# Walking through a series of nanobody variants against an archaeal S30EA-family protein

The target is a Sigma 54 modulation protein / S30EA ribosomal protein from an archaeon, and the chain used here may be only one domain of it. Bacterial relatives are known for binding ribosomes.

Target sequence: MNVELVKFPEFDEVDEKLFESALSHFFKKVGEDAKLHLDLKQYKKGGLRIQHEVHGTLSIRGKKFFASNEDWILINTLQSVLDKLAKEVKKADSKKD

The part of the target that matters here combines its first strand (N2 to L5, with M1 just before it), a helix running from about E16 to K28, and the nearby loop residues F11 and E32 to A34. It offers three kinds of surface: greasy patches (F11, F19, L23), charged side chains (E16, E20, E32 and D33 negative, K17 and K28 positive), and the exposed backbone of a strand.

The binder is a nanobody, a single antibody domain that usually grips its target through three loops, CDR1, CDR2 and CDR3. Residues are numbered sequentially along the chain.

Starting nanobody: QVQLVESGGGLVQPGGSLRLSCAASRSISGFLEMGWYRQAPGKERESVASHIRGESPTYADSVKGRFTISRDNAKNTVYLQMNSLKPEDTAVYYCTTFQLKEGPNSWGQGTQVTVSS

Folding the sequences together gives this model.
């Protein structure tokens, strides 16, 4: 797998394992040749709560795919971005002549 | 950041074998993934072999049955055994690691493999 994470904090042990599993499954779906770039931005909204905005870029077979999501739970935000990217790859693959 | 140094590349005839080594500057037992990529002239870098912690190795379709990834945790070294080499295997081979808490992949400098008659 080829992954770049930008502005990510240190994960707690539970989130680390969950995200590692999510990455493993993602690359099995899209292919190990893919390059994944994830950029995180965190906002304080509603007092003490932190909103997570993740932007994902996937490069594979000369094509680029983009997805983003915002959520109050970092691991859910990450999983949603990965799922959106995998759907875009699948959609592009089924458009073959 | 972990430092990775590849070695074992060279010139070999079609049908020959090479064993690549990737020495890491620290323990490899904690890494999520260790893998091998290659880049031929004028082509994009492509995955060749991947070993994710707790899982069986995976391989590119073009090298399945010919290449084997393995590791020696005592030596902090990852290997790529390349058998039945073909001219299309000619490339610079890169070792890589990924662990979540360090962010981007770490990459070696690469080792040249040339398969030619």

The model did not settle on a dependable placement for this starting design, so its contacts cannot be described. Every structure below, and every gain, loss or tie, was computed, not measured in a laboratory. Each variant was compared with the best design so far, which at the outset was the starting design.

1. The first mutation was L100V, in CDR3. It exchanged one greasy side chain for a slightly smaller one, and what L100 touched was unknown. Predicted affinity was essentially unchanged, and the best design so far stayed as it was. V100 had no dependable placement either. The likely reason for the tie is that both side chains are hydrophobic and similar in size.

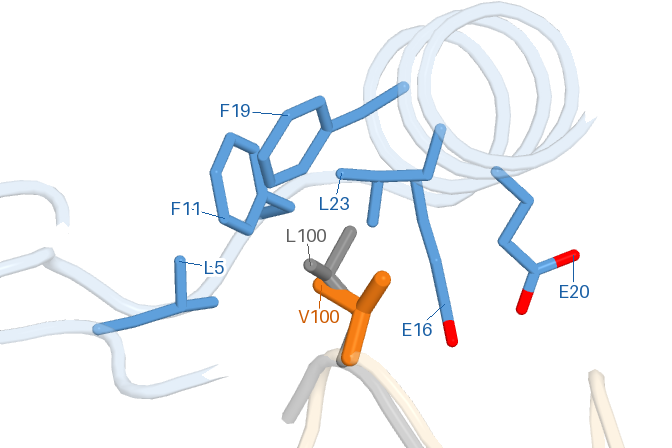
Close-up of L100V, with the old side chain in gray, the new one in orange, and the target's L5, F11, E16, F19, E20 and L23 in blue. These views use one predicted model apiece and draw its polar contacts as dashes; the discussion ignores those that don't recur across predictions.

2. Next came N105L, also in CDR3. Asparagine is polar and can form hydrogen bonds through its side chain; leucine is about as large but cannot. The partners of N105 were still unknown. The variant was predicted to bind more weakly, so N105 was kept. With the placement still unsettled, the lost polarity is only a plausible cause.

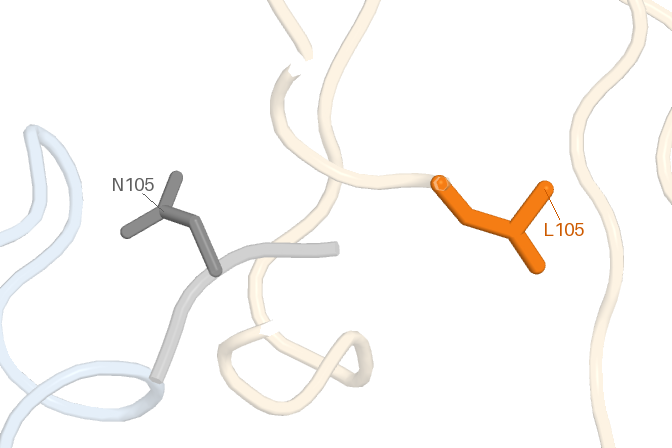
Close-up of N105L, with the old binder laid onto the new pose; no target residue is close enough to be drawn.

3. The same position was then changed by N105Q. Glutamine carries the same amide group as asparagine on a longer side chain, and there were again no reliable contacts to consult for N105. The mutation was expected to reduce affinity, and it was not carried forward. No trustworthy contacts appeared for Q105, but the result hints that length matters here as well as polarity.

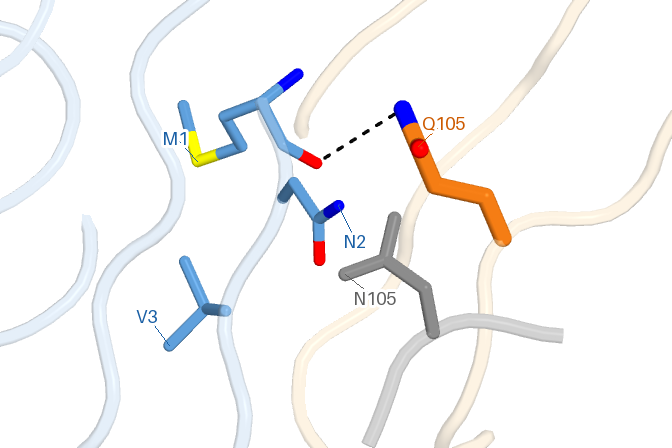
Close-up of N105Q, with the target's M1, N2 and V3 drawn.

4. Two CDR2 mutations were made together: I52L, which reshaped a greasy side chain, and R53S, which replaced a long, positively charged one with a short, neutral one. Neither old residue had a known partner. The modelled interaction got weaker, and both were dropped. The new residues had no dependable contacts. Losing a positive charge near an acidic surface could be costly, but the pair was tested only together, so neither mutation can be blamed alone.

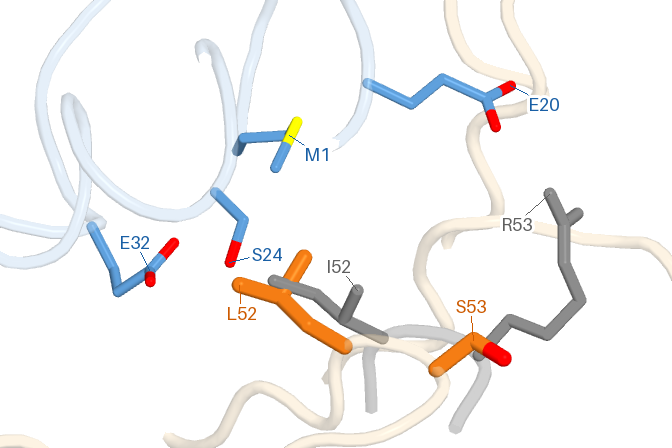
Close-up of I52L and R53S, with the target's M1, E20, S24 and E32 drawn.

5. F98W, in CDR3, replaced one aromatic side chain with a larger one. What F98 touched was not yet known. This variant was predicted to bind more weakly, and F98 stayed. W98 had no reliable placement. Since aromaticity was preserved, the extra bulk is the likelier problem, though no contacts confirm it.

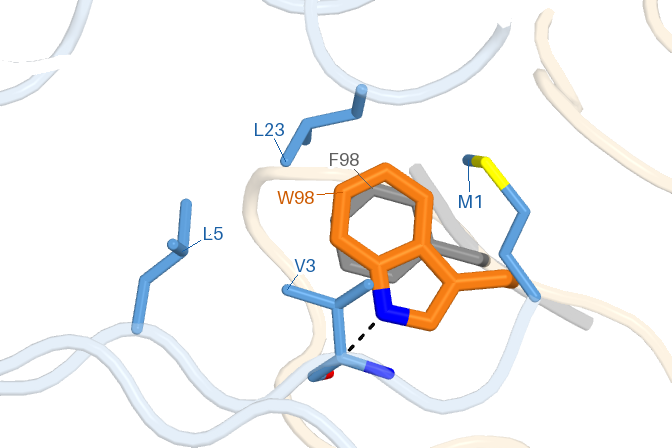
Close-up of F98W, with the target's M1, V3, L5 and L23 drawn.

6. N105D returned to position 105. Aspartate nearly matches asparagine in size but brings a negative charge, and the contacts of N105 were still undefined. Affinity was expected to fall, so the best design so far did not change. D105 had no settled contacts. Because size was almost constant, the new charge is the natural suspect.

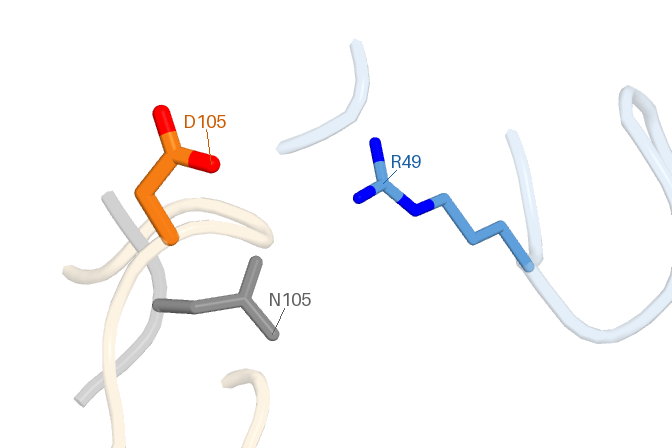
Close-up of N105D, with the old binder laid onto the new pose and the target's R49 drawn.

7. This variant paired two CDR3 mutations: L100Q, which put a polar side chain in place of a greasy one, and P104A, which replaced a rigid, ring-shaped residue with a small, flexible one. The contacts of both old residues were unknown. The combination was predicted to bind more weakly, and neither mutation was kept. The model still found no dependable placement, and this test alone could not say which mutation was responsible.

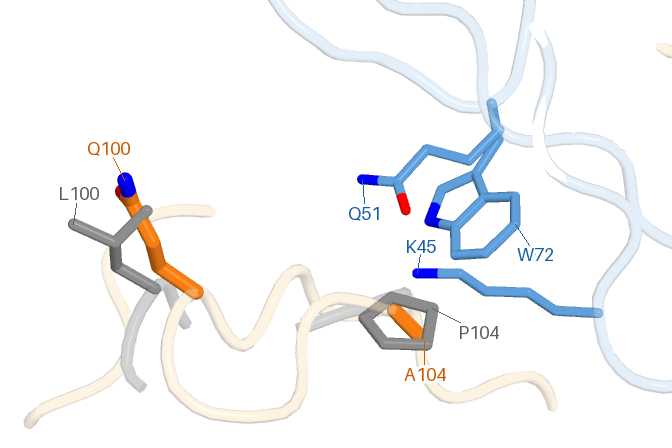
Close-up of L100Q and P104A, with the old binder laid onto the new pose and the target's K45, Q51 and W72 drawn.

8. P104A was then tried by itself, with L100 left in place and the contacts of P104 still unknown. The modelled interaction became far stronger, and A104 was carried forward. The binder now had a dependable placement, yet A104 itself made only light contact with the target's V3 and E4. The benefit therefore probably came from relieving proline's rigidity in the loop, not from new contacts by alanine. It also suggests that L100Q was what spoiled the previous pair.

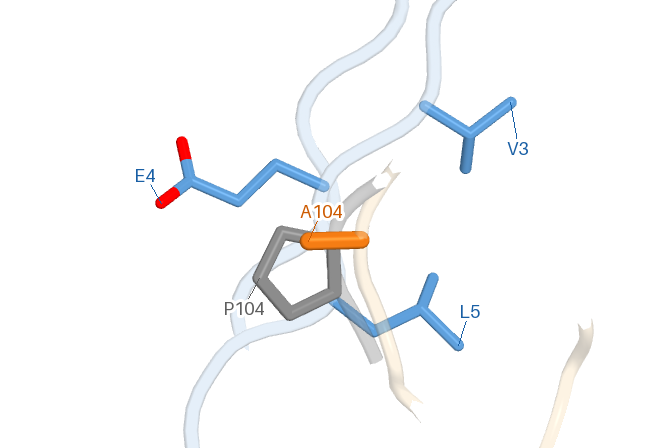
Close-up of P104A, with the target's V3, E4 and L5 drawn.

9. A104Q followed, replacing the small alanine, which lightly touched V3 and E4, with a longer polar side chain. No meaningful change in affinity was predicted, and A104 was retained. Q104 made the same light contacts. The extra length apparently found nothing new to hold.

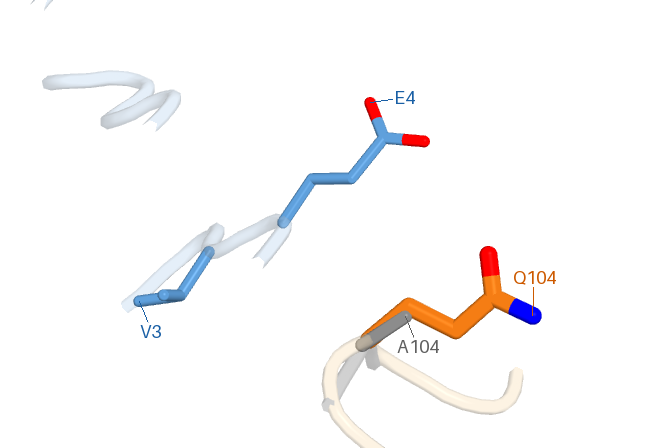
Close-up of A104Q, with the target's V3 and E4 drawn.

10. Two neighbours in CDR1 changed together: L32P and E33Q. L32 had rested against the target's M1 and E20. The side chain of E33 had hydrogen-bonded to the backbone of M1 and packed against that residue, but its negative charge also lay close to the target's E32. The variant was expected to reduce affinity, and both mutations were dropped. P32 kept only E20, while Q33 still packed against M1 without the hydrogen bond. These losses fit the weaker prediction, but cannot be divided between the two mutations.

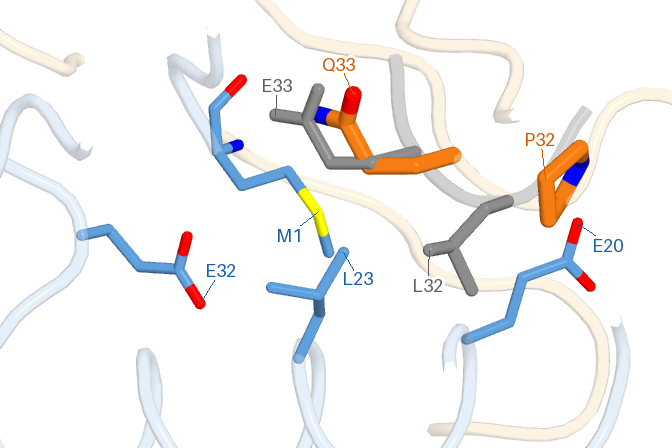
Close-up of L32P and E33Q, with the target's M1, E20, L23 and E32 drawn.

11. L100M and N105I were introduced together in CDR3. L100 had been packed against the target's F11, E16 and F19, and the side chain of N105 had hydrogen-bonded to the backbone of M1 and V3. The variant was predicted to bind far more weakly, and was not kept. The dependable placement disappeared altogether. Isoleucine's side chain cannot form hydrogen bonds, which may explain much of the damage, but L100M was not tested alone.

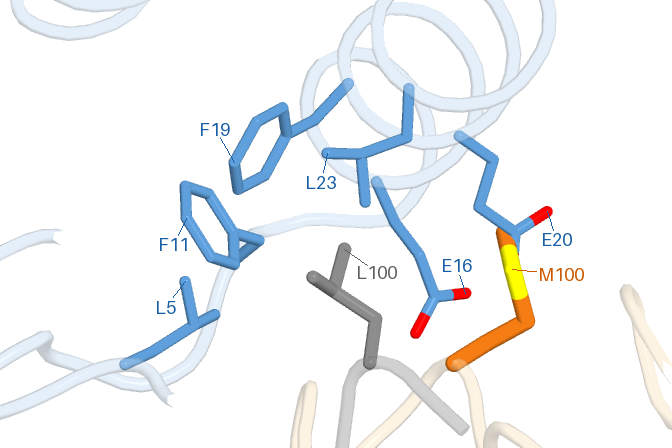
Close-up of L100M, with the variant laid onto the earlier design's pose and the target's L5, F11, E16, F19, E20 and L23 drawn.

12. E33H replaced the negatively charged CDR1 residue with histidine. E33 had bonded to the backbone of M1 and packed against it, with the target's E32 close by. The variant was predicted to bind more tightly, and H33 joined A104 in the best design so far. H33 kept both the hydrogen bond and the packing on M1. The probable gain was the removal of a negative charge beside E32.

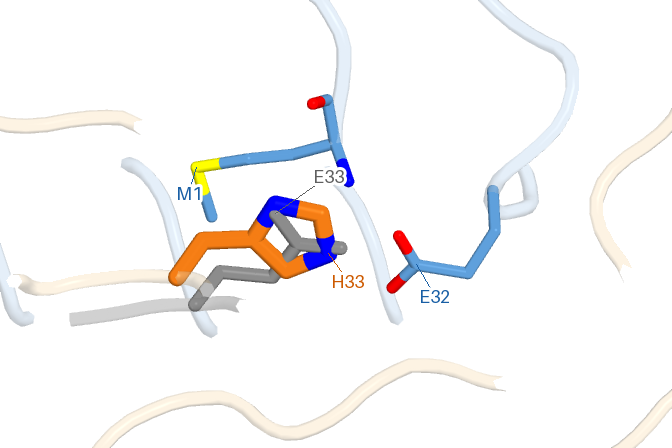
Close-up of E33H, with the target's M1 and E32 drawn.

13. L100V was now tested on the improved design, where L100 rested against the target's F11, E16, F19 and E20. Predicted affinity stayed about level, so L100 was kept. V100 held on to F11, E16 and F19 but lost E20. The shared hydrophobic contacts probably explain why so little changed.

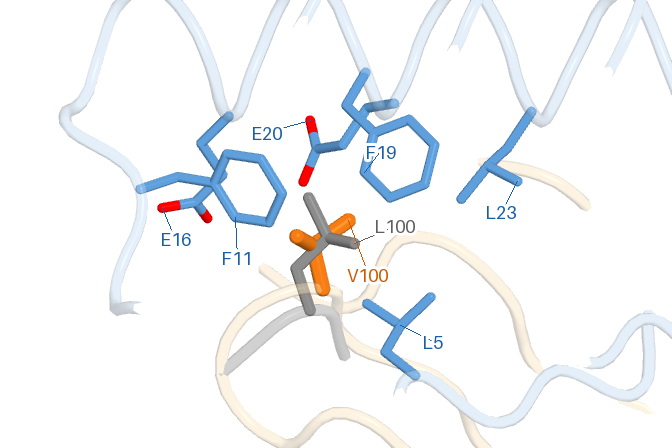
Close-up of L100V on the improved design, with the target's L5, F11, E16, F19, E20 and L23 drawn.

14. R53K, in CDR2, was combined with L100V. R53 had formed a salt bridge with the target's E20, and L100 had the contacts just described. The modelled interaction got stronger, and both mutations were carried forward. K53 kept the salt bridge, although it also lay near the positively charged K17, and V100 touched F11, E16, F19 and E20. Around the target's E32, contacts from I52 and T58 appeared, while others from Y37 and S47 were lost, along with a backbone hydrogen bond from S47 to D33. L100V alone had been neutral, so the gain points to R53K or to the pairing. The contacts do not clearly explain it.

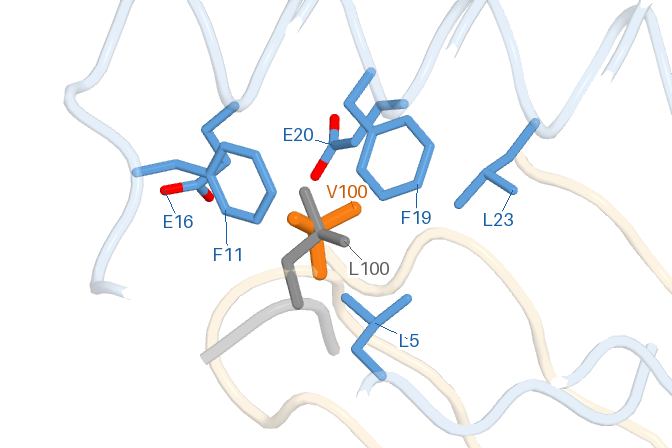
Close-up of L100V from the variant that also carried R53K, with the target's L5, F11, E16, F19, E20 and L23 drawn.

15. L32N and I52P altered CDR1 and CDR2 at once. L32 had packed against the target's M1, E20 and L23, and I52 against M1, S24 and E32. The variant was predicted to bind more weakly, and neither mutation was kept. N32 had no steady partner, and P52 only grazed S24. The side-chain hydrogen bonds from H33 and Y37 to the backbone of M1 were lost, as was K53's salt bridge with E20; a few contacts gained elsewhere did not compensate. Lost hydrophobic packing is the likely cause, with the two mutations' shares unknown.

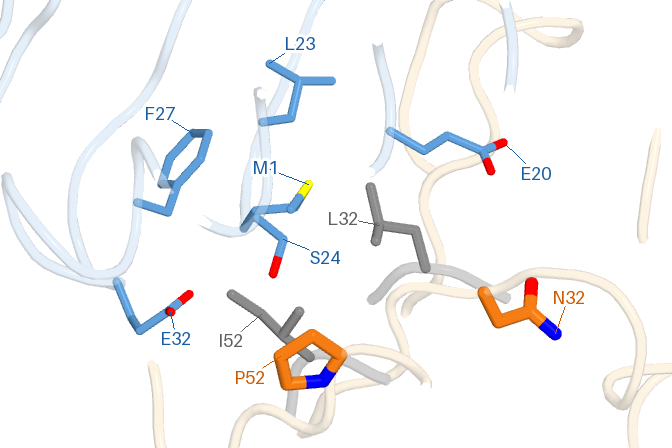
Close-up of L32N and I52P, with the target's M1, E20, L23, S24, F27 and E32 drawn.

16. A104P put proline back at position 104, where alanine lightly touched V3 and E4. The mutation was expected to reduce affinity, and A104 remained. P104 made the same light contacts, but the backbone hydrogen bonding between the neighbouring G103 and the target's L5 was lost. Proline's rigidity again offers a reasonable explanation.

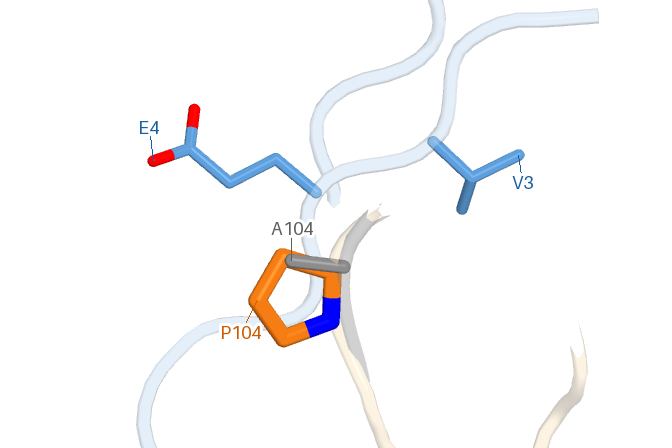
Close-up of A104P, with the target's V3 and E4 drawn.

17. Finally, H33Q was combined with A104P. H33 had bonded to the backbone of M1 and packed against it, while A104 had only its light contacts with V3 and E4. The variant was predicted to bind far more weakly, and both mutations were rejected. Q33 still packed against M1 but lost the hydrogen bond. P104 now packed against E4, which evidently did not help. A104P was already unfavorable alone, so H33Q may have added to the harm, but it was not isolated.

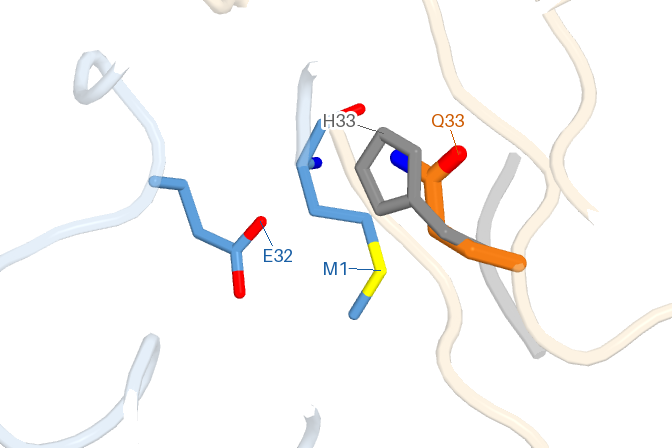
Close-up of H33Q from the variant that also carried A104P, with the target's M1 and E32 drawn.

The best design overall was therefore the one from variant 14, carrying E33H, R53K, L100V and P104A. Its modelled interaction was far stronger than that of the starting design, and its placement was dependable.

Final nanobody: QVQLVESGGGLVQPGGSLRLSCAASRSISGFLHMGWYRQAPGKERESVASHIKGESPTYADSVKGRFTISRDNAKNTVYLQMNSLKPEDTAVYYCTTFQVKEGANSWGQGTQVTVSS

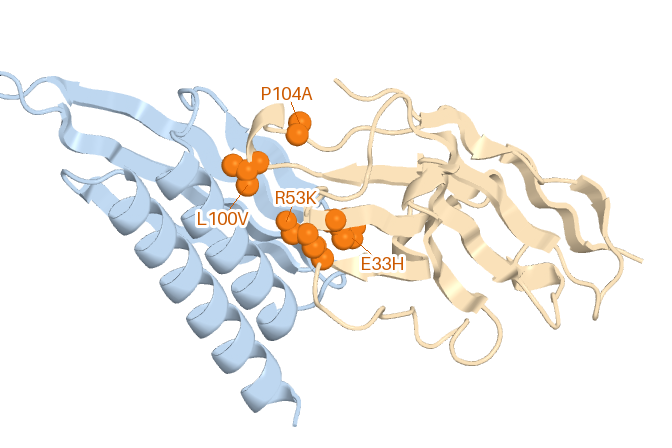
The whole final complex, with the target in pale blue, the binder in pale orange, and the side chains that differ from the start as orange spheres.

What does this target want from a binder? In CDR3, the predictions favor a hydrophobic side chain at position 100, against the target's F11 and F19. Leucine and valine served about equally well, while glutamine appeared harmful. At 98, phenylalanine was preferred to bulkier tryptophan; in the final model it packs against V3 and L23. Position 105 favors asparagine, whose side chain bonds to the backbone of M1 and V3. Leucine, glutamine and aspartate all scored as weaker there, though before the placement was dependable. Position 104 needs no particular side chain, since alanine and glutamine tied, but proline is best avoided.

In CDR1, position 33 favors a side chain that can bond to M1's backbone without bringing negative charge near E32, and histidine did both. Greasy residues at 32 and 52 seem worth keeping, although their replacements were tested only in combinations. A positive charge at 53 suits E20, with lysine possibly better than arginine. The final model also shows E55 in a salt bridge with K28, S50 and T58 bonding to E32, and G103 pairing with L5 through the backbone. None of these was varied, so their importance remains an expectation.